# Designing a minibinder against a SacI-family restriction endonuclease

The target is a bacterial restriction endonuclease of the SacI family: MADPGEILENAFRRAGNSLDKPFIRNQQILNRVNDVARNLSNRAGARLLLSCALAKIHRPAVDIRKPYTEIGDADTFSGRAEYDEKYVWPFAAKYQLPVNATTAFLTPGFRTINVPLALPLAISGRPKQMYIDTIQLLDDVHQEKITAELLLVETIRQLLLLKQEQEERMAQLLQELQTTASGIPLSVEEIVQLIAQHLASPKTSRLPVLIIAAAYQVVGKTLGESMRPLYAHNAADEQTGAIGDVEIMLIEENKLVTCYEMKAKDVTTVDADLALQKIVRAGIRVDSYIFITTAPIDNDVAEYVKTFYRKTNGIEFAILDCVGFLRHFLHLFHRVRQDFLNAYQSLVLAEPESAVSQPVKELFLTLRRVAEFDKSND

The starting design is a 69-residue minibinder: KVSEEKRKEIKDKLMEIVGKAFAKGMDQDEIEKVVEEVEPFLQSGDPSDEKYKDVMKLLEKILKDVEED

The two are predicted to dock like this:
């Protein structure tokens, strides 16, 4: 019985040697693999397909449609713990396949852990068609219309094609930025407009963290301050010692001095009270606690947080507008504005898919290219 | 200078269109075609009032099409 890791490596090599030709001849089945493996709205379905196909290859006696031991049948397997977490995710990470780093194995969307993945099933997950195609593909293997080996290899092929397309598009966008003629660098206000437009786009809640991070990356050492390594986007809510989304230390004293808390919506008095409680419970003194918001700031809430200075015997609380912070920072540190822009770009492009999606990264590069159109350099 | 202000207006409008196209689900290839259609007007010298009006009409048409999808 072949090792599951070796099964994945062999399938990877086979897919890589034949990227231009599908392994599945039935067009309807091929279209289902395409819908699941290349689905930009849900990057977890591919991991489920890989896990189930791997399990069926490794243990031919299992039913590929039964990835939950809670079903109770002799032909079940543990799709999530035994195959996905142990083999599929490390494999996908090794080869940087475009899948989510975390997954609930689509269980909430299928609304089951104790019945086979077979239609009819009450699907609440989105996109619904992707869930249907996932179930149909497992049935296609169960009915022997395709083998688990073909499903595995074709899913990997589709992921490699998607990765190649994204890499080629990114390289093209970066090359187009580099062919900009020598000229006047963007003004502060042009950089602010570029980033504000990016912030206004959907699914950009990670970006305020990166704006603060880029600011400290370019001036922190000059100020004698450094930023602690960032937490993963949407990291677990219970990590002792984390007071805010961005934590700033004094370099010489290894002392936490400033915390930033990012809010994609209005900061309320409830938010302020929770932050105060967190500071008091931690028993750790900071000099400053700053809410960064992309929403309008309520003057009454801003006045309310000012009262916290006396309540905490010296901790300054503030609410700042994200774009406003950026504008003031770049005007104050005008000479580093290009270094800031480049640092911000690097941070955005380095984020995992789950934090900043590939389309959001590409949007930034497109917006930057538009901002850098400048005829005066001819 | 007048042409510099016209270029800025075109750039600002194009950035708005790109952002809205993205929000409506247009993929990168579709967005790139919009940018490429406008780019020559940003690289020309001083746009005449007629060229400027033509570009702004084009941008408004594109924006309307994006908002309707």
């Amino acid at each position: 019985m072949a090792d599951p890791g070796e099964i994945l490596e062999n399938a990877f090599r086979r897919a890589g040697n034949s990227l231009d030709k599908p392994f599945i001849r039935n067009q309807q089945i091929l279209n289902r693999v395409n819908d699941v493996a290349r689905n930009l709205s849900n990057r977890a379905g591919a991991r489920l397909l890989l896990s189930c196909a791997l399990a069926k290859i490794h243990r031919p006696a299992v039913d590929i449609r039964k990835p939950y031991t809670e079903i109770g049948d002799a032909d079940t397997f543990s799709g999530r713990a035994e195959y996905d977490e142990k083999y599929v995710w490390p494999f996908a990470a090794k080869y940087q396949l475009p899948v989510n780093a975390t997954t609930a194995f689509l269980t909430p969307g299928f609304r089951t852990i104790n019945v086979p993945l077979a239609l009819p099933l009450a699907i609440s997950g989105r996109p619904k068609q992707m869930y249907i195609d996932t179930i149909q593909l497992l049935d296609d293997v169960h009915q022997e219309k395709i083998t688990a080996e073909l499903l595995l290899v074709e899913t990997i092929r589709q992921l490699l094609l998607l990765k190649q397309e994204q890499e080629e598009r990114m390289a093209q966008l970066l090359q187009e930025l580099q062919t900009t003629a020598s000229g006047i660098p963007l003004s502060v206000e042009e950089i602010v407009q570029l980033i504000a437009q990016h912030l206004a786009s959907p699914k950009t809640s990670r970006l305020p963290v990166l704006i603060i991070a880029a600011a400290y990356q370019v001036v922190g050492k000059t100020l004698g301050e450094s930023m602690r390594p960032l937490y993963a986007h949407n990291a677990a809510d219970e990590q002792t010692g984390a007071i805010g989304d961005v934590e700033i230390m004094l370099i010489e004293e290894n002392k936490l001095v400033t915390c930033y808390e990012m809010k994609a919506k209005d900061v309320t008095t409830v938010d302020a009270d929770l932050a105060l409680q967190k500071i008091v419970r931690a028993g750790i003194r900071v000099d400053s606690y700053i809410f960064i918001t992309t929403a309008p700031i309520d003057n009454d809430v801003a006045e309310y947080v000012k009262t916290f200075y006396r309540k905490t015997n010296g901790i300054e609380f503030a609410i700042l507008d994200c774009v406003g912070f950026l504008r003031h920072f770049l005007h104050l540190f005008h000479r580093v504005r290009q270094d800031f822009l480049n640092a911000y770009q690097s941070l955005v492009l380095a984020e995992p898919e789950s934090a900043v999606s590939q389309p959001v990264k590409e949007l930034f590069l497109t917006l930057r290219r538009v901002a850098e159109f400048d005829k005066s350099n001819d | 200078k007048v042409s510099e202000e016209k270029r800025k207006e075109i750039k600002d409008k194009l950035m708005e269109i790109v952002g809205k196209a993205f929000a409506k689900g247009m993929d990168q290839d579709e967005i790139e075609k919009v940018v490429e259609e406008v780019e020559p007007f940003l690289q020309s010298g001083d746009p005449s009032d007629e060229k400027y009006k033509d570009v702004m009409k084009l941008l408004e048409k594109i924006l309307k099409d994006v908002e309707e999808d």

Every structure and binding outcome here comes from computation, and none has been measured.

## The ends of helix 2 and their partners

The first variant, Q43W, is predicted to bind about as well as the starting design. Binder Q43, in helix 2, only grazes target K375 and D378, whereas tryptophan packs against target T180, F373 and K375. Binder K11 also gains packing on target F373, but binder R7 loses its hold on target K375. These changes may cancel, and the starting design remains the running best.

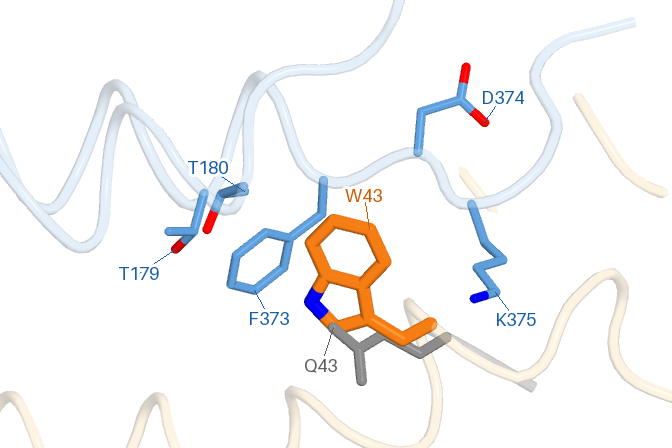
Q43W near target T180, F373 and K375, with the old side chain in gray, the new one in orange and target residues in blue. Only one of the repeated predictions is pictured each time, with dashes for its possible hydrogen bonds; a bond that most other predictions lack is treated as absent in the text.

For Q28P, the prediction is better binding. At the other end of helix 2, binder Q28 packs against target R169 and E362 and hydrogen-bonds to T366. Proline gives up E362 and T366, keeps R169 and adds target L40. Binder F22 shifts from target S201, P202 and V360 toward E362 and T366, and binder M15 gains target Q197. Proline is often well tolerated near the start of a helix, and its compact ring may leave room for F22. Q28P is carried forward.

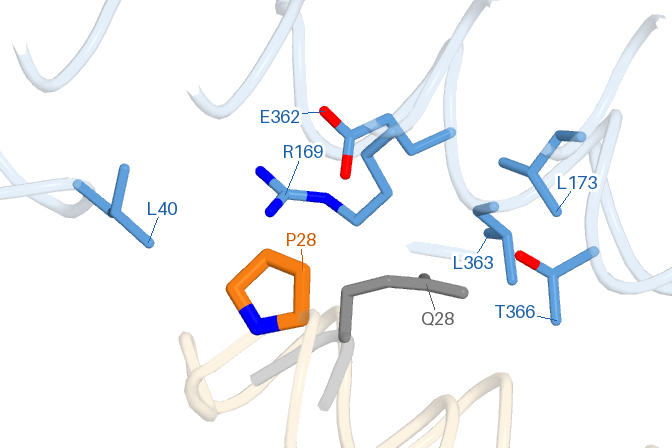
Q28P with target L40, R169, E362 and T366.

The paired replacements F22T and L42V have a neutral predicted effect. In helix 1, binder F22 lies across target P359, E362, L363 and T366, while the smaller threonine reaches only P359 and L363. In helix 2, valine meets target F373 as leucine does. Binder D12, M15 and V18 also lose contacts, so the interface does not explain why the result holds level. Neither replacement is kept.

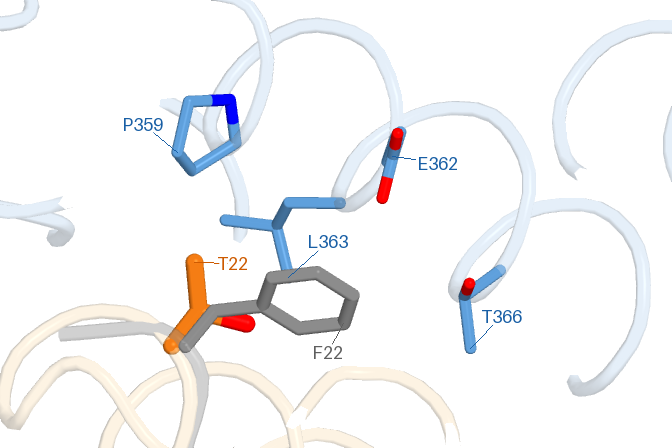
F22T beside target P359, E362, L363 and T366.

The modeled complex suggests that G45P tightens binding relative to the running best. Binder G45, in the loop after helix 2, has no steady target contact, and proline only brushes target K375 and S376. The larger changes lie elsewhere: binder Q43 forms a backbone-to-backbone hydrogen bond with target S376, and binder M15 trades packing on target Q197 for a backbone hydrogen bond to it. Exchanging flexible glycine for proline may hold the loop in a useful shape. This variant becomes the running best.

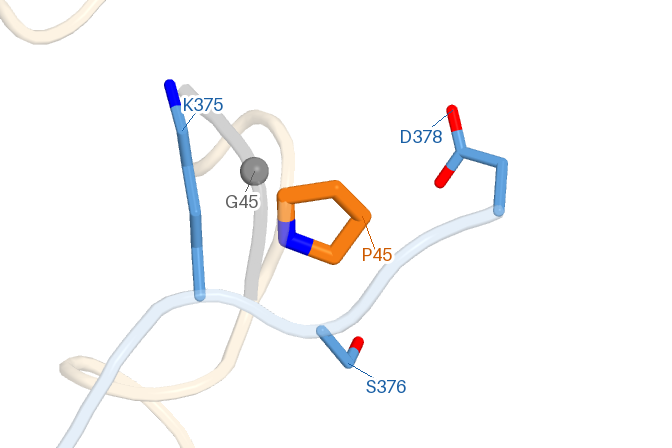
G45P near target K375, S376 and D378.

## Helix 1 and the target's C-terminal region

F22T with L42I appears, in the model, to compromise binding. Threonine again misses target E362 and T366, while isoleucine keeps the packing on target F373. Binder K11 gains target V370 but loses its hydrogen bond to the F373 backbone, and the links from binder R7 to target K375 and binder M15 to target Q197 disappear. The pair is dropped. It differs from the earlier threonine variant at both positions 42 and 45, so threonine alone cannot be blamed.

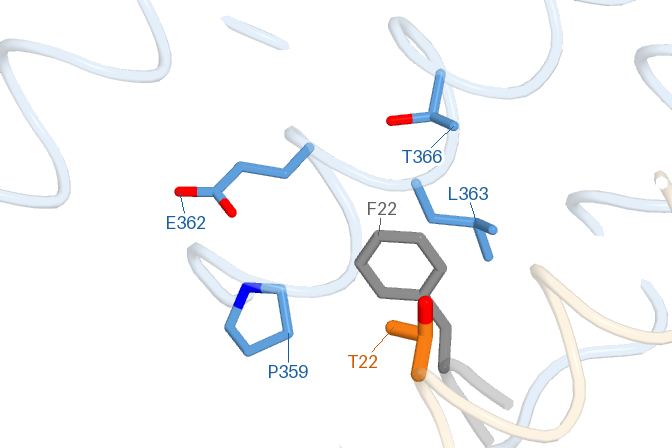
F22T with target P359, E362, L363 and T366.

Given E4Y and K8P, predicted binding drops sharply. Early in helix 1, binder E4 forms a salt bridge with target K375, and binder K8 lightly touches target Q193. Neither new residue makes steady contact, and the same R7, K11 and M15 links are lost from the binder. Tyrosine removes the complementary charge, while proline, lacking a backbone NH, may disrupt the helix. Either could account for the result, and both are discarded.

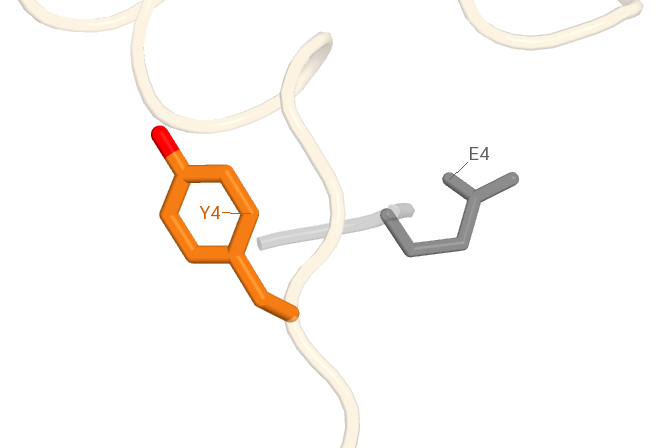
E4Y, with the old binder laid onto the new pose and no target residue close enough to draw.

The variant with F22W and L42F is predicted to bind far worse. Tryptophan hydrogen-bonds to the backbone of target P359 and retains most of the old packing, but loses T366. Phenylalanine at binder position 42 touches target D374 as well as F373. Binder R7 and K11 form new salt bridges with target D374 and E190, respectively, while binder E4 and R7 let go of target K375 and K11 loses its bond to the F373 backbone. The added bulk may displace helix 1, showing that new contacts need not mean a better fit. The running best stands.

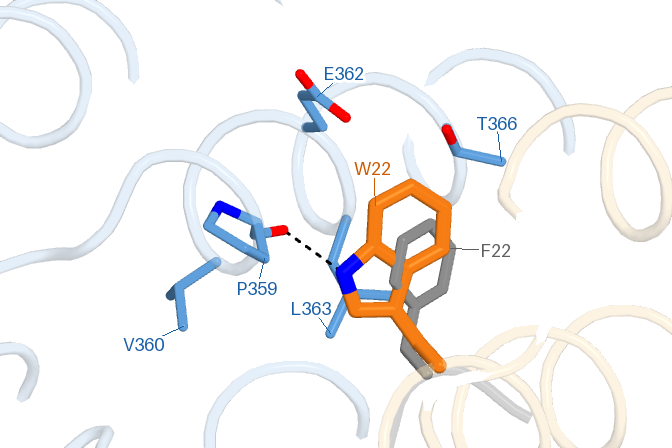
F22W among target P359, V360, E362, L363 and T366.

For G19T with D29N, the forecast is better binding. Binder G19, in helix 1, scarcely reaches target Q197 and L363. Threonine packs against both, adds target S201 and hydrogen-bonds to Q197, so its methyl and hydroxyl groups seem suited to this partly polar patch. Binder M15 returns to packing on Q197 in place of its hydrogen bond, and loses target A371. In helix 2, binder D29 gives up a salt bridge with target R169, which asparagine only grazes. The contacts point toward threonine as the source of the gain, but no variant separates the two. Both are carried forward.

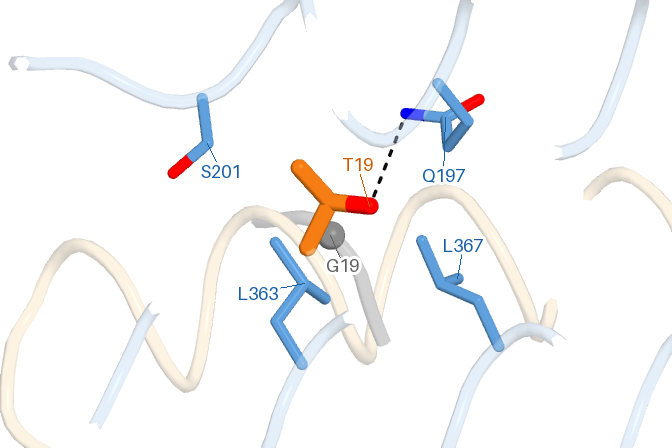
G19T with target Q197, S201, L363 and L367.

The computed effect of F22I with M26F is unfavorable. Like threonine, isoleucine at binder position 22 reaches target P359 and L363 but misses E362 and T366, and binder V18 loses target L367. In the loop after helix 1, phenylalanine at position 26 makes only the faint contact with target L40 that methionine does. Thinner packing may contribute, although a similar loss is tolerated in the F22T and L42V variant. The pair is not kept.

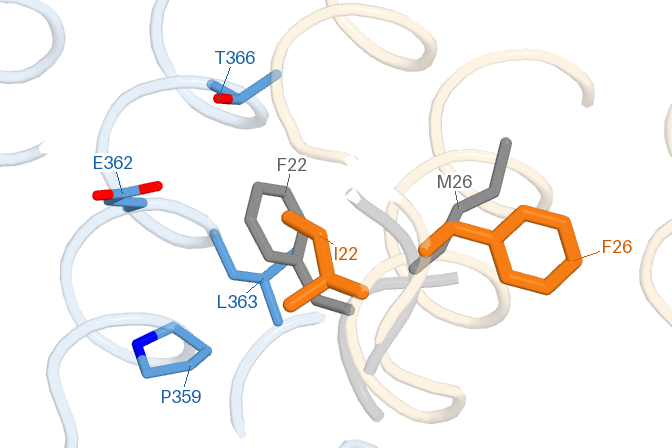
The F22I and M26F variant, shown near target P359, E362, L363 and T366.

The model suggests that K8A leaves binding about the same. Alanine removes only a glancing contact between binder K8 and target Q193, so the lysine seems dispensable. This makes the proline or the loss of E4 a likelier cause of the earlier drop with E4Y and K8P. The running best keeps K8.

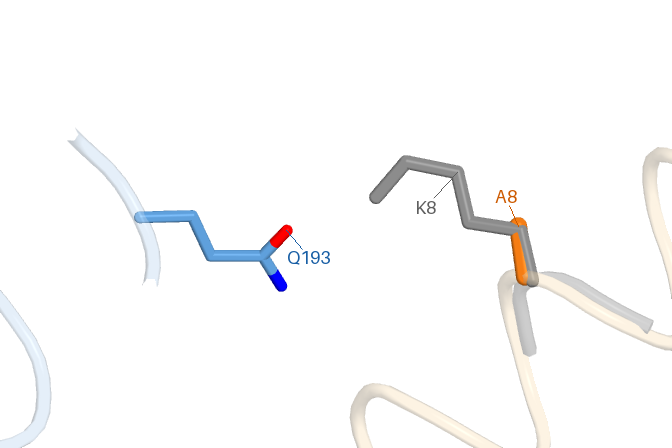
K8A near target Q193.

## The center of the interface and its margins

L14I with G25A is predicted to weaken binding. Binder L14, in helix 1, rests on target V370, which isoleucine hardly reaches. Alanine in the loop at binder position 25 turns a faint contact with target L40 and S41 into packing, but binder M15 loses target Q197 and binder V18 loses target L367. Isoleucine branches closer to the backbone and may fit poorly, or the loop may need glycine's flexibility. Neither replacement is adopted.

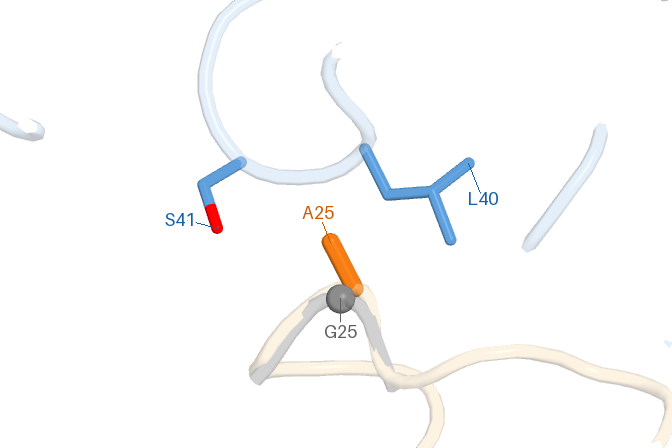
G25A beside target L40 and S41.

With L14F alone, predicted binding falls. Phenylalanine still packs on target V370, but binder V35 loses that residue, and binder K11 and Q43 lose their hydrogen bonds to the backbone of target F373 and S376. The ring may crowd a spot shared by both binder helices. Leucine stays, and the two variants at this position suggest that shape matters as well as hydrophobicity.

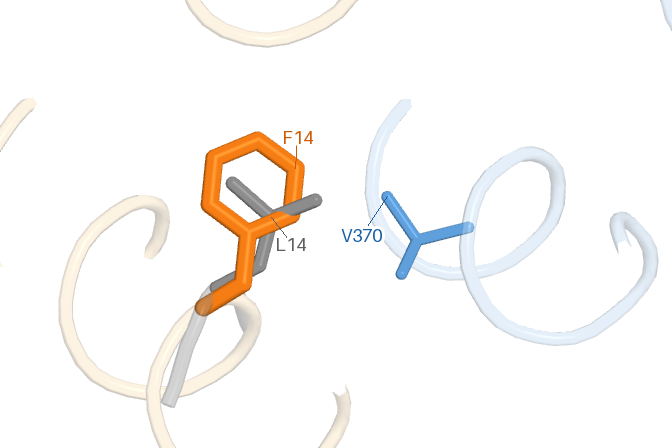
L14F against target V370.

The E16L variant is expected to bind about as well as the running best. At this helix 1 position, glutamate and leucine alike only skim target Q197, and binder M15 loses its packing there. A hydrophobic side chain probably has little to bury at this margin, and E16 is retained.

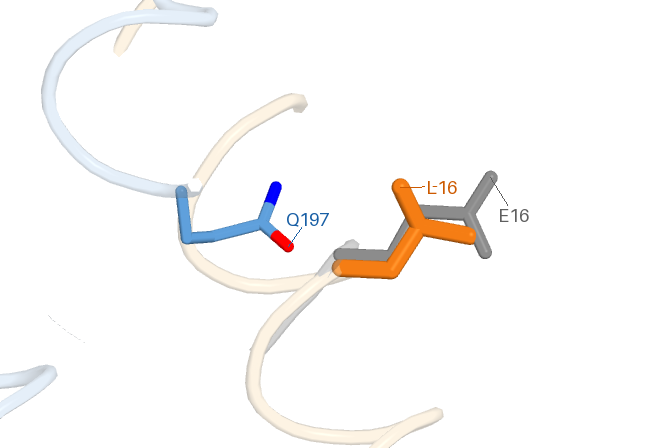
E16L near target Q197.

For F22Y, the model indicates no real change. Tyrosine preserves the packing on target P359, E362, L363 and T366 and adds a hydrogen bond to T366. That bond may only repay the cost of taking the hydroxyl out of water. The running best keeps phenylalanine.

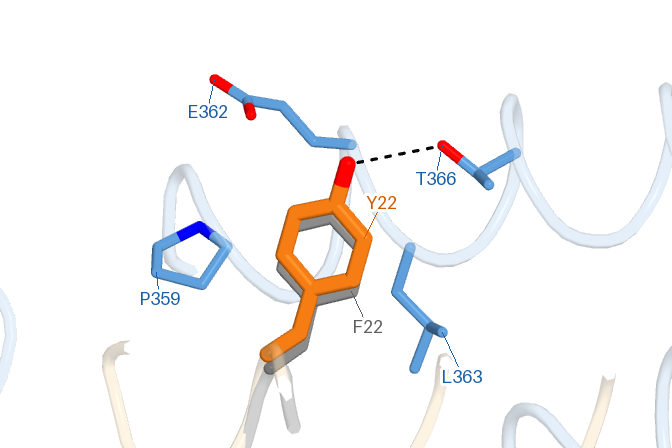
F22Y with target P359, E362, L363 and T366.

## Helix 3 and the rim of the interface

L58Y has a neutral predicted effect. Binder position 58 lies in helix 3, and neither residue makes steady contact with the target, which probably explains the result. The replacement is not kept.

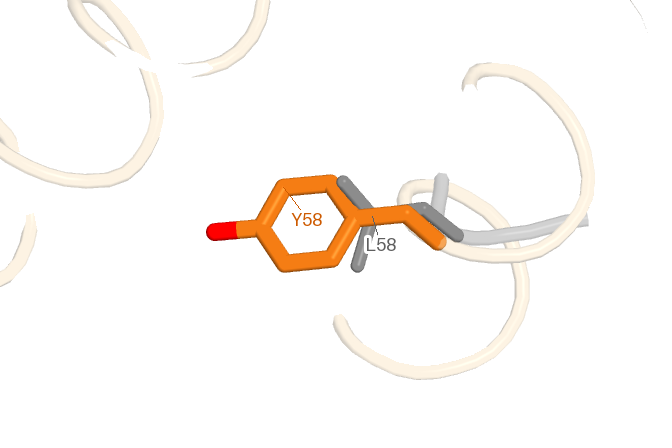
L58Y, with no target residue close enough to draw.

The modeled complex suggests that F22Y with Q43N does not change binding. Tyrosine again adds its hydrogen bond to target T366. At binder position 43, asparagine trades the backbone bond with target S376 for packing on target F373 and a hydrogen bond to the D374 backbone, while binder P45 gains packing on target D378. Since F22Y is neutral alone, this looks like an even exchange, and the running best is unchanged.

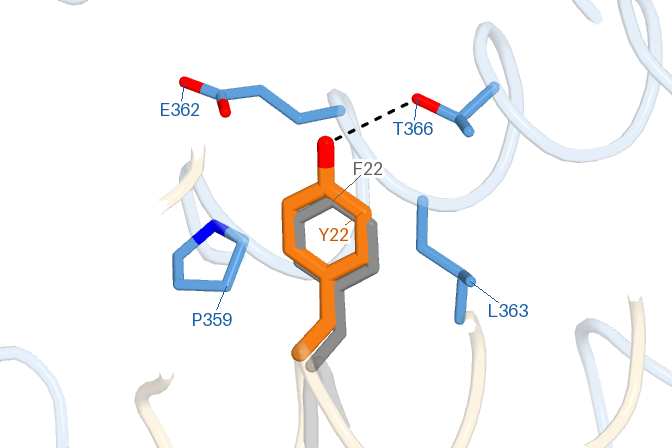
F22Y in the variant that also carries Q43N, beside target P359, E362, L363 and T366.

## What this target wants from a binder

The overall best design carries G19T, Q28P, D29N and G45P. It is predicted to bind far better than the starting design, and its interface is modeled with confidence.

Its sequence is: KVSEEKRKEIKDKLMEIVTKAFAKGMDPNEIEKVVEEVEPFLQSPDPSDEKYKDVMKLLEKILKDVEED

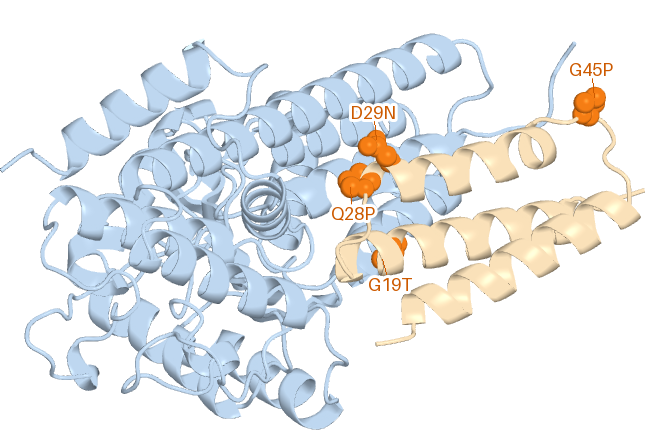
The whole final complex, with the target in pale blue, the binder in pale orange and side chains that differ from the start as orange spheres.

The predictions favor a hydrophobic center, with binder L14, M15, V18, V35 and L42 covering target L194, L367, V370 and F373. Position 14 does best as leucine. At position 22, phenylalanine or tyrosine spans target P359, E362, L363 and T366, while variants with smaller residues or tryptophan never come out ahead. Threonine at 19, tested only alongside N29, suits the patch around target Q197. Prolines are favored at 28 and 45, where they seem to help neighboring parts of the binder settle against the target.

Polar contacts surround this center. Binder E4 pairs with target K375, binder E32 and E39 with target R369, and binder D12 with target Q193, while binder K11 and Q43 bond to the target backbone. Most of these are not tested individually.

The predictions argue against phenylalanine at 14, against enlarging 22 and 42 together, and against combining the loss of E4 with a proline at 8. They show no gain from the replacements tried at the peripheral positions 16, 43 and 58, or from alanine at 8.